Mutating a nanobody against a bacterial HPr protein

Our target was an HPr family phosphocarrier, a small bacterial protein of a kind known for relaying phosphate during sugar uptake.

Target sequence: MSELRAEVEVINKLGLHARAAGLLVKRAQEFKDAELHLSKDGYEVNGKSIMGVLTLAAAKGEKVLIRTSGNQAKELLDAMCKLFAAKFNEPE

Starting nanobody: QVQLVESGGGVVQTGDSLMLSCTVSGHTFSIYQYGWFRQTPRKQREFVAAITKDGTIKIYGNSVKGRFTVSRDNAKNMVYLRMNSLKPEDTAVYFCAVGRGSTFGDFDEEEVDYWGQGTQVTVSS

Co-folded model of the target and the binder:
Amino acid sequence: MSELRAEVEVINKLGLHARAAGLLVKRAQEFKDAELHLSKDGYEVNGKSIMGVLTLAAAKGEKVLIRTSGNQAKELLDAMCKLFAAKFNEPE
Amino acid sequence: QVQLVESGGGVVQTGDSLMLSCTVSGHTFSIYQYGWFRQTPRKQREFVAAITKDGTIKIYGNSVKGRFTVSRDNAKNMVYLRMNSLKPEDTAVYFCAVGRGSTFGDFDEEEVDYWGQGTQVTVSS
């Protein structure tokens, strides 16, 4: 079974707060043939679950491990990395 | 002329750790993304890891399975690959690479501008 990994640092000021988490989940749900898991400090959540992502509570400067699997694993990983790199389209 | 020179390869045993280094010269190190690939005689060159220019995103290939970590030191113009829990399947020539792209997911071989000459890693049973 193919599984891809990336480690991303949260670089937006507010981190994975409600708006950023919502954007992440909405984007992830576009990839129906892939699974997404996010983890911080050994705690893993379903990245397609808004409650899961909010529970992670990743702040600026913290590192999140991204794991994707399934037929669209590469495309989903790329999309997630782009959101983090773009600061979830926040100005800071 | 851009040069990438790998070092740190060698012969180790299953379960050992090893750190590879890549020294980069001939261009402005800090504005590029770097990656590691590996090659065995029987397989196509395989993506191992990549790191973005500011180091905030690290991407790993399918076969790494959490055992390797890529890092960079912009002050020393160095890229590193720390390999833990080595297995015989990790035996390969490891190449440092630099390219013009910023594609996440993997470092596209067609976008590599310069390759190092490679360093051999051999993992014994």
């Amino acid at each position: 079974m193919s599984e891809l990994r990336a480690e991303v640092e949260v670089i937006n000021k507010l981190g994975l707060h409600a708006r950023a988490a919502g954007l992440l989940v909405k984007r992830a749900q576009e990839f129906k043939d892939a699974e997404l898991h996010l983890s911080k400090d050994g705690y893993e959540v379903n990245g397609k679950s808004i409650m899961g992502v909010l529970t992670l509570a990743a702040a600026k400067g913290e590192k999140v491990l991204i794991r994707t699997s399934g037929n669209q694993a590469k495309e989903l990983l790329d999309a997630m990395c782009k959101l983090f790199a773009a600061k979830f389209n926040e100005p800071e | 002329q851009v040069q990438l020179v790998e070092s740190g390869g060698g012969v180790v045993q299953t379960g050992d750790s090893l750190m590879l280094s890549c020294t980069v010269s001939g261009h402005t190190f800090s504005i590029y993304q770097y990656g590691w690939f590996r090659q065995t005689p029987r397989k196509q060159r395989e993506f191992v890891a990549a790191i973005t220019k500011d180091g905030t995103i690290k991407i790993y290939g399918n076969s790494v399975k959490g055992r390797f970590t890529v890092s960079r030191d912009n002050a020393k113009n160095m890229v590193y690959l720390r390999m833990n829990s080595l297995k015989p399947e990790d035996t390969a020539v490891y190449f440092c690479a630099v390219g013009r792209g910023s594609t996440f997911g993997d470092f596209d071989e067609e976008e590599v501008d310069y390759w190092g000459q490679g360093t051999q890693v051999t993992v014994s049973s």

The site combined an exposed strand, Leu4 to Glu9, its flanking loops, and a helix running through Lys74 and Ala85. Numbering is sequential along each chain and follows no antibody scheme. All the structures and binding effects here came from computation, not from experiment.

At the start, the nanobody's Thr56 and Lys58 in CDR2, and Tyr60 in the framework, paired backbone to backbone with the target's Glu9, Glu7 and Arg5. Its Ile57 lay against target Val8 and Cys81, while Phe104 and Asp106 in CDR3 met the helix. Each new design was built on, and compared with, the best design so far.

1. With Q33T+T103D+F104E, the design ranked far lower than the start, and no reliable complex emerged. Phe104 had rested on target Asp78, Cys81 and Lys82, its backbone hydrogen-bonded to Asp78. Thr103 had grazed Asp78, and Gln33 in CDR1 had no stable contact. Trading an aromatic ring for charge, and putting acids beside an acid, may both have hurt.

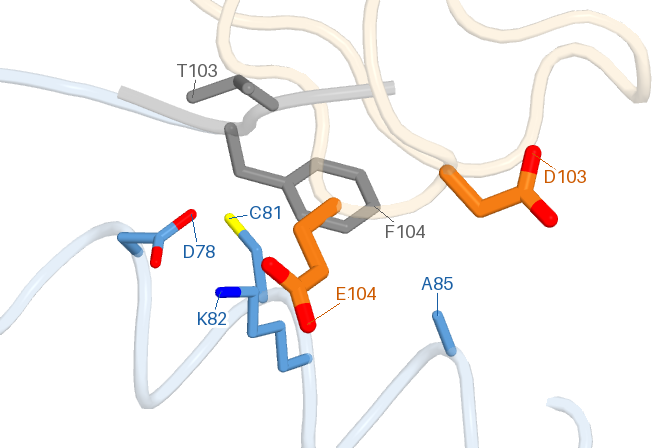
F104E and T103D are overlaid on the earlier pose near Asp78, Cys81 and Lys82, with old side chains gray, new ones orange and target residues blue. Each close-up shows one of several predicted models, with close polar atoms joined by dashes; the description keeps to bonds found in a majority of the models.

2. T56V+I57L+D106E came out far behind in the prediction. Thr56 had packed against target Glu9 and Ile11, Ile57 against Val8 and Cys81, and Asp106 had formed a salt bridge with Lys74. These were conservative substitutions, yet no dependable pose remained, suggesting that shape mattered at one or more of these positions.

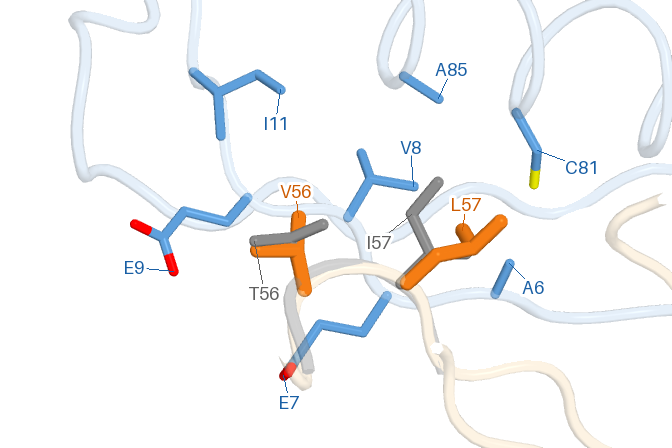
I57L and T56V are placed on the earlier pose beside target Val8, Glu9, Ile11 and Cys81.

3. The predicted effect of G101R+D106N+E109D was strongly negative. Neutral asparagine could not keep Asp106's salt bridge to target Lys74, while Gly101 and Glu109 had made no lasting contact. The complex was too uncertain to show which CDR3 change mattered.

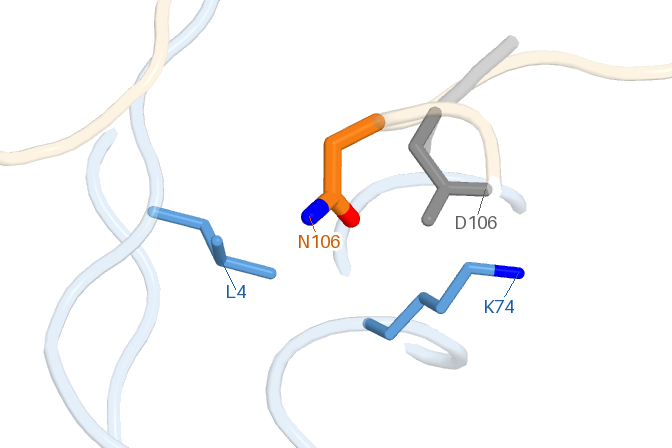
D106N is shown with target Leu4 and Lys74.

4. I57L+T103D+G105D ranked much worse, without a trustworthy pose. Leucine again replaced the isoleucine lying on target Val8 and Cys81. Thr103 and Gly105 had both brushed target Asp78, so aspartates there may have been repelled.

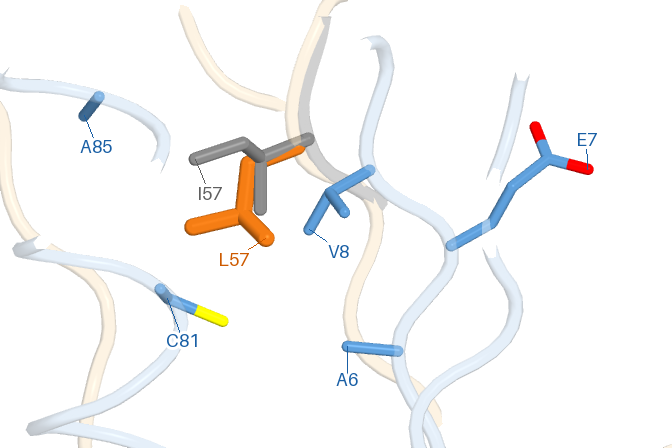
I57L is overlaid on the earlier pose near target Val8, Cys81 and Ala85.

5. I59P+T103G+D106G fell far behind, and its placement was uncertain. Ile59 had lightly touched target Arg5, Ala6 and Leu77 from within the pairing strand, which proline could have distorted. The glycines removed the side chains facing target Asp78 and Lys74 and may have loosened CDR3.

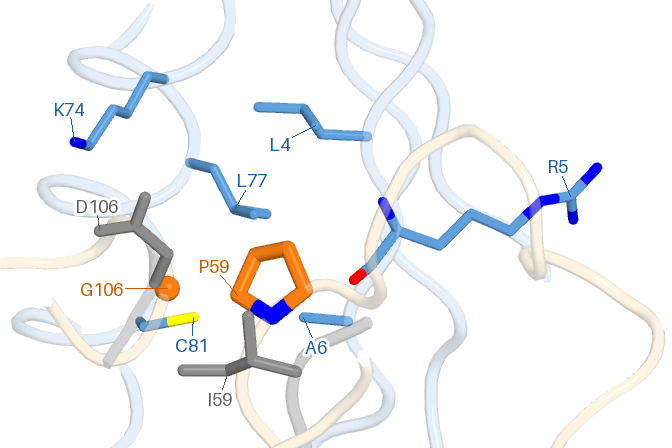
I59P and D106G are set on the earlier pose near target Arg5, Ala6, Lys74 and Leu77.

6. G101R+S102A+D106N ranked lower. Positions 101 and 102 had no stable contact before or after, while Asn106 replaced the salt bridge to target Lys74 with a hydrogen bond and packing. Phe104 gained contact with target Ala85 but lost both its packing and its backbone hydrogen bond at Asp78. That weaker hold on the helix may explain the drop.

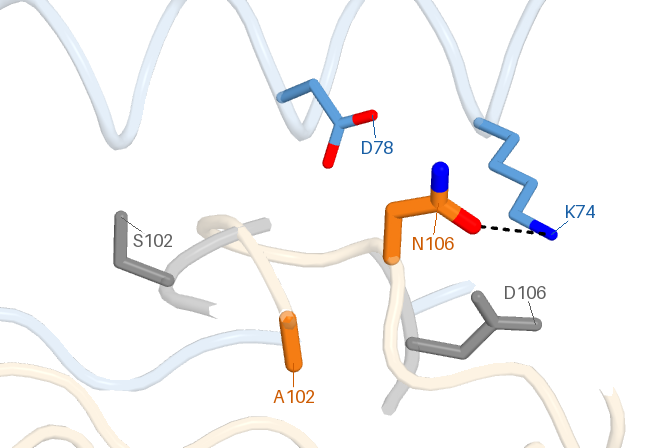
D106N and S102A appear with target Lys74 and Asp78.

7. For S102P+T103D+F104K, the predicted effect was heavily negative, with no credible pose. Lysine replaced the ring covering target Cys81 and Lys82, bringing like charges together, and Asp103 risked the same with target Asp78. Ser102 had no regular partner, though proline could have restricted the loop.

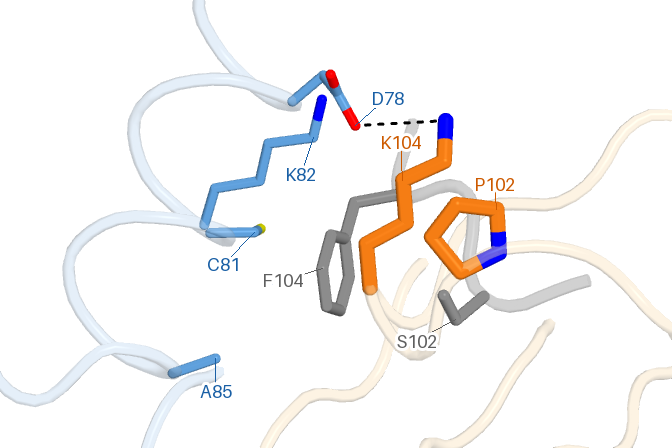
F104K and S102P are shown with target Asp78, Cys81, Lys82 and Ala85.

8. I59A+F104L+G105P ranked far worse. Ile59 and Gly105 had only skimmed the target, whereas Phe104 had packed on its helix. Smaller hydrophobic side chains may have left gaps, or proline may have bent CDR3; the pose was too doubtful to tell.

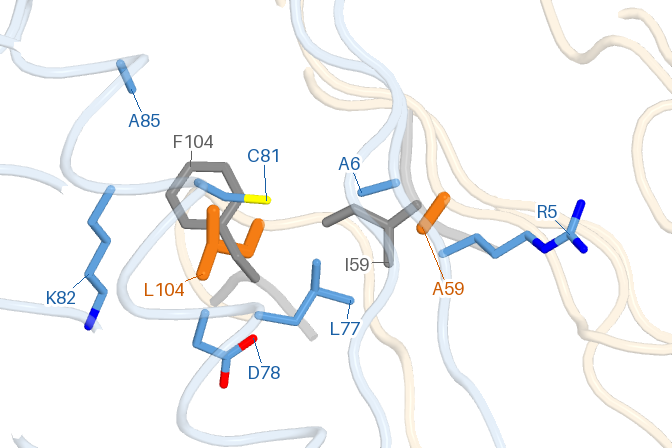
F104L and I59A appear among target Ala6, Leu77, Asp78, Cys81 and Lys82.

9. I31S+T52N+D106N came out ahead in the prediction and became the best design so far. Neither position 31 in CDR1 nor 52 in CDR2 held a steady contact, before or after. Asn106 only grazed target Lys74, and Phe104 stopped packing on Asp78, so these contacts did not explain the gain. The salt bridge from position 106 was evidently dispensable, and in this model the nanobody's Asp108 paired with Lys74.

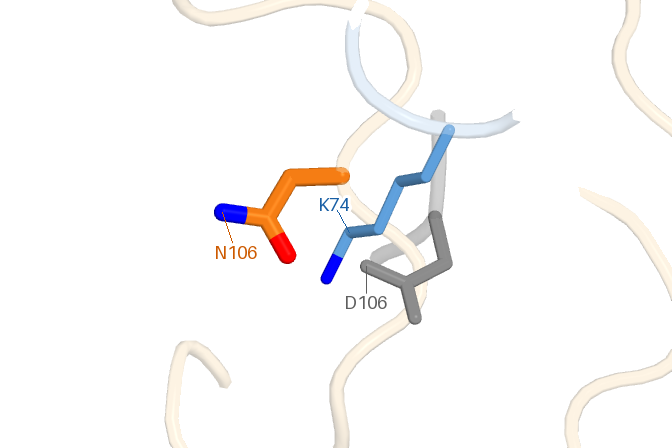
D106N is shown beside target Lys74.

10. Added to design 9, I57F+K58Q+F104Y ranked much lower and gave no reliable complex. Phenylalanine may have crowded the space Ile57 filled at target Val8 and Cys81, and tyrosine added a hydroxyl to the ring lying on Cys81 and Lys82. Lys58 had bonded to target Glu7 through its backbone, which glutamine could in principle also do.

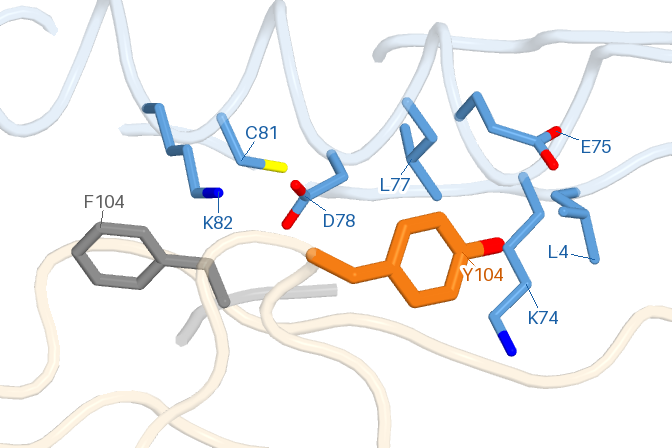
F104Y is overlaid on the earlier pose near target Asp78, Cys81 and Lys82.

11. I57M+I59Y+F104N had a large negative predicted effect, leaving the pose unresolved. In design 9, all three original side chains packed on target Cys81. Flexible methionine, bulky tyrosine and polar asparagine together probably spoiled that hydrophobic fit.

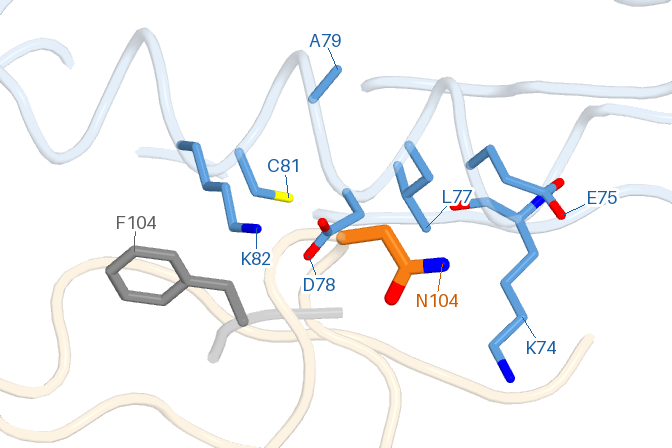
F104N is placed on the earlier pose beside target Asp78, Cys81 and Lys82.

12. The design with I57T+K58R+F104I finished far behind, lacking a convincing pose. Arginine preserved the charge at 58, but threonine brought a hydroxyl to target Val8 and Cys81, and isoleucine removed the flat ring from Cys81 and Lys82. Poorer cover of this patch was a plausible cause.

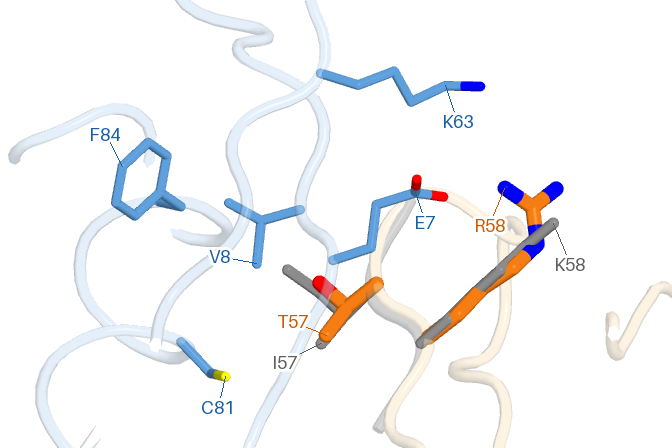
I57T and K58R are shown with target Glu7, Val8, Lys63 and Cys81.

13. I59L+T103I+D108M ranked far lower. Leu59 packed on target Ala6 where Ile59 had met Cys81, and Ile103 lost threonine's faint touch on Asp78 and Lys82. Met108 gave up the salt bridge to target Lys74, while the nanobody's Lys58 came close to the like-charged target Lys63. Both packing and electrostatics may have suffered.

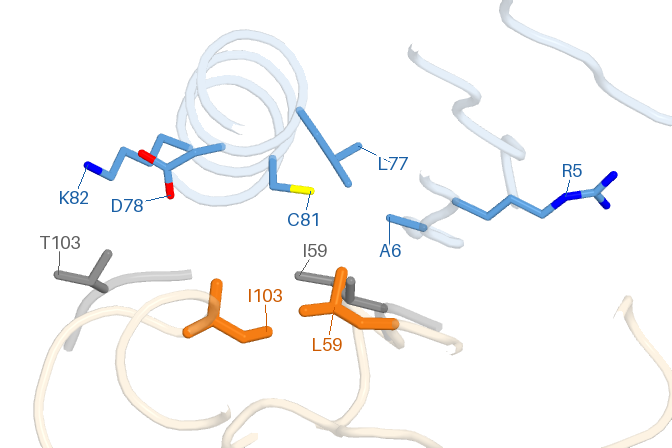
I59L and T103I appear with target Ala6, Asp78, Cys81 and Lys82.

14. S102A+E109D+D113Y came out a long way behind in the prediction, with no dependable complex. None of these CDR3 residues had steadily touched the target, so direct contacts offered no explanation. The loop's own shape may have changed.

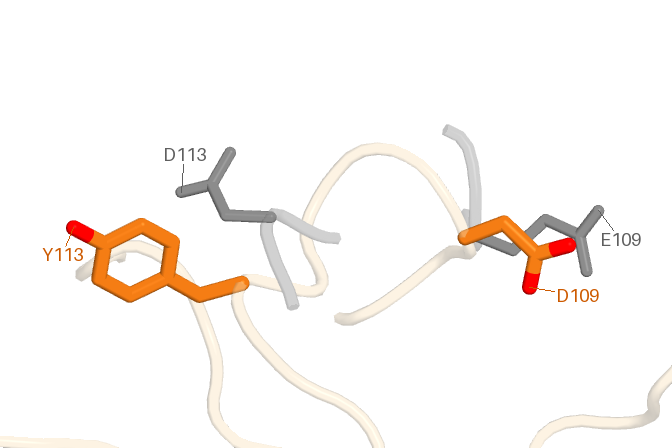
E109D and D113Y are shown, with no target residue near enough to draw.

15. The predicted effect of G101D+S102E+G105I was positive, making this the best design so far. None of the new side chains made a stable contact, although Gly105 had brushed target Asp78. The framework's Asn62 regained a hydrogen bond to the backbone of target Glu3, while Phe104 no longer had a steady partner. Replacing glycines may have stiffened CDR3 usefully, but that was only an inference.

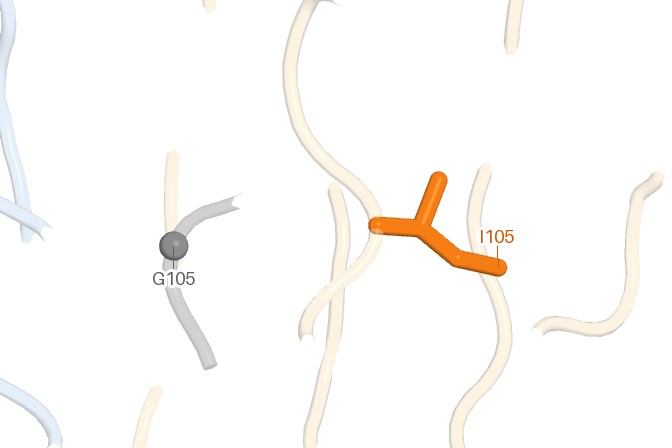
G105I is shown with the old binder laid onto the new pose and no target residue within drawing range.

16. Built on design 15, I57R+F104L+F107M ranked much worse and could not be placed reliably. Arginine put a charge where Ile57 had met the nonpolar target Val8 and Cys81, a likely mismatch. Methionine removed Phe107's ring from target Lys74, and leucine replaced the then unengaged Phe104.

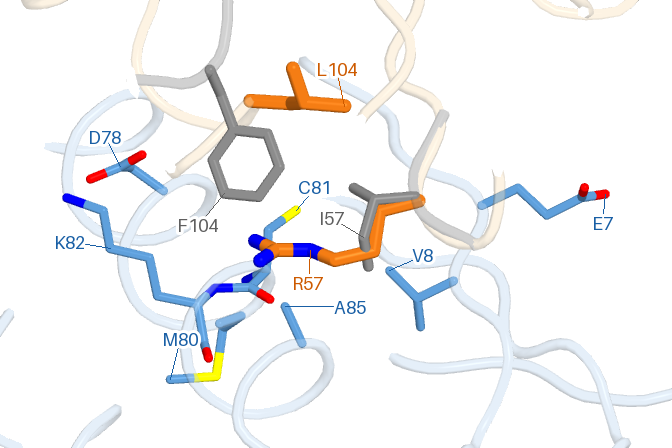
I57R and F104L are overlaid on the earlier pose near target Val8, Asp78, Cys81 and Lys82.

17. T56I+I57V+F104G landed far behind. Ile56 kept the backbone bond to target Glu9 and the packing on Glu9 and Ile11, Val57 still met Val8 and Cys81, and Gly104 just reached Asp78 and Lys82. However, Ile59 lost target Cys81 and Asn62 lost its bond to Glu3. The smaller side chains may have loosened the surrounding interface.

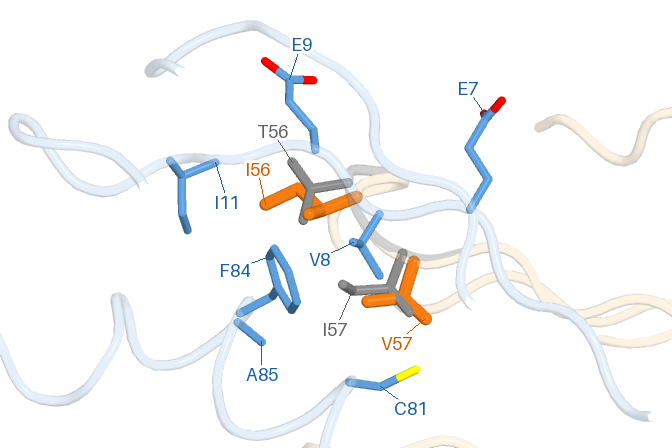
T56I and I57V are shown with target Val8, Glu9, Ile11 and Cys81.

18. G99V+E111D+D113N ranked higher and took over as the best design so far. These CDR3 positions had no steady target contact in either form, but their neighbors did change. Thr103 and the backbone of Phe104 gained hydrogen bonds to target Asp78, and Ile105 packed on Lys74. Meanwhile, Ile59 lost target Cys81, Asn62 lost Glu3, and Asp108 lost its salt bridge to Lys74. The mutations may have acted indirectly, seating the loop better on the helix.

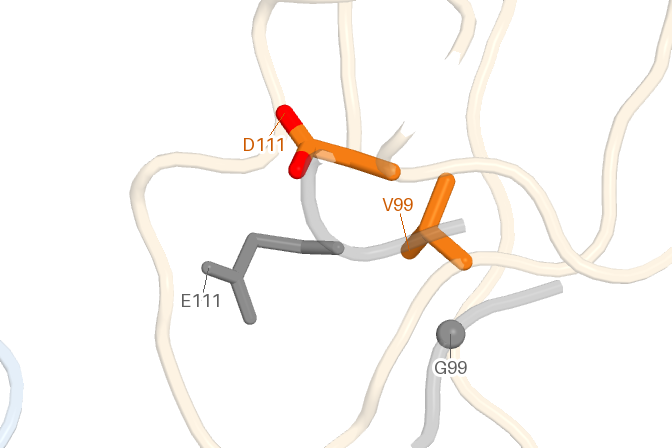
G99V and E111D are shown, with no target residue close enough to include.

19. Applied to design 18, T56R+K58E+F107D had a strongly negative predicted effect and yielded no trustworthy pose. Thr56 and Lys58 had paired with the backbone of target Glu9 and Glu7, and glutamate at 58 risked repulsion from Glu7. Aspartate also removed the ring that Phe107 had laid on target Leu4 and Lys74.

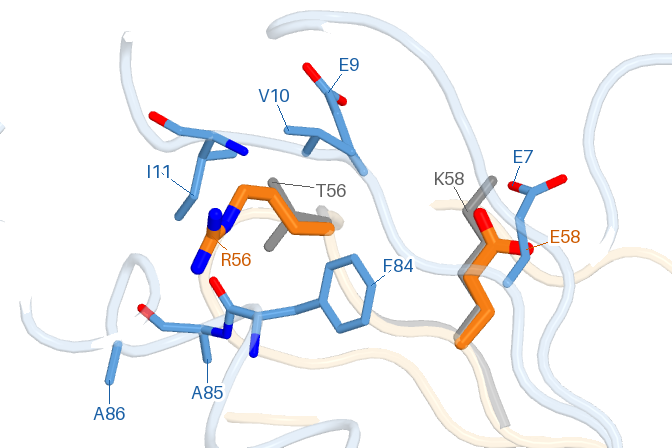
T56R and K58E are set on the earlier pose near target Glu7, Glu9 and Ile11.

Design 18 was therefore the best overall. It carried I31S+T52N+D106N, G101D+S102E+G105I and G99V+E111D+D113N, ranked far better than the start, and had a confidently predicted interface.

Final nanobody: QVQLVESGGGVVQTGDSLMLSCTVSGHTFSSYQYGWFRQTPRKQREFVAAINKDGTIKIYGNSVKGRFTVSRDNAKNMVYLRMNSLKPEDTAVYFCAVVRDETFINFDEEDVNYWGQGTQVTVSS

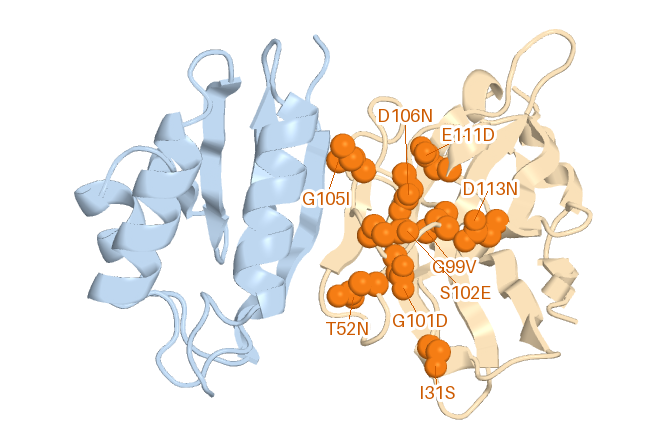
The final complex is shown with the target pale blue, the nanobody pale orange and the side chains changed from the start as orange spheres.

So what did this target want? Along its strand, the predictions favored backbone pairing from Thr56, Lys58 and Tyr60 to target Glu9, Glu7 and Arg5. Compact Thr56 also packed on target Glu9 and Ile11, and branched, hydrophobic Ile57 covered Val8, Cys81 and Ala85.

Along the helix, they favored hydrophobic cover supported by hydrogen bonds. The aromatic Phe104 lay on target Cys81 and Lys82, Phe107 on Leu4 and Lys74, and the aliphatic Ile105 on Lys74 and Asp78. The small, polar Thr103 and the backbone of Phe104 bonded to target Asp78, and the backbone of Glu102 to Lys82. A salt bridge to Lys74 was not required.

The predictions argued against charged residues on the hydrophobic patch, aspartate at 103 beside target Asp78, and proline in the pairing strand or the tip of CDR3. Every design that replaced Ile57 or Phe104 ranked far lower, even with similar side chains. Because mutations always came in groups, none could take sole credit or blame, but the predicted gains came from keeping those anchors and varying residues around them.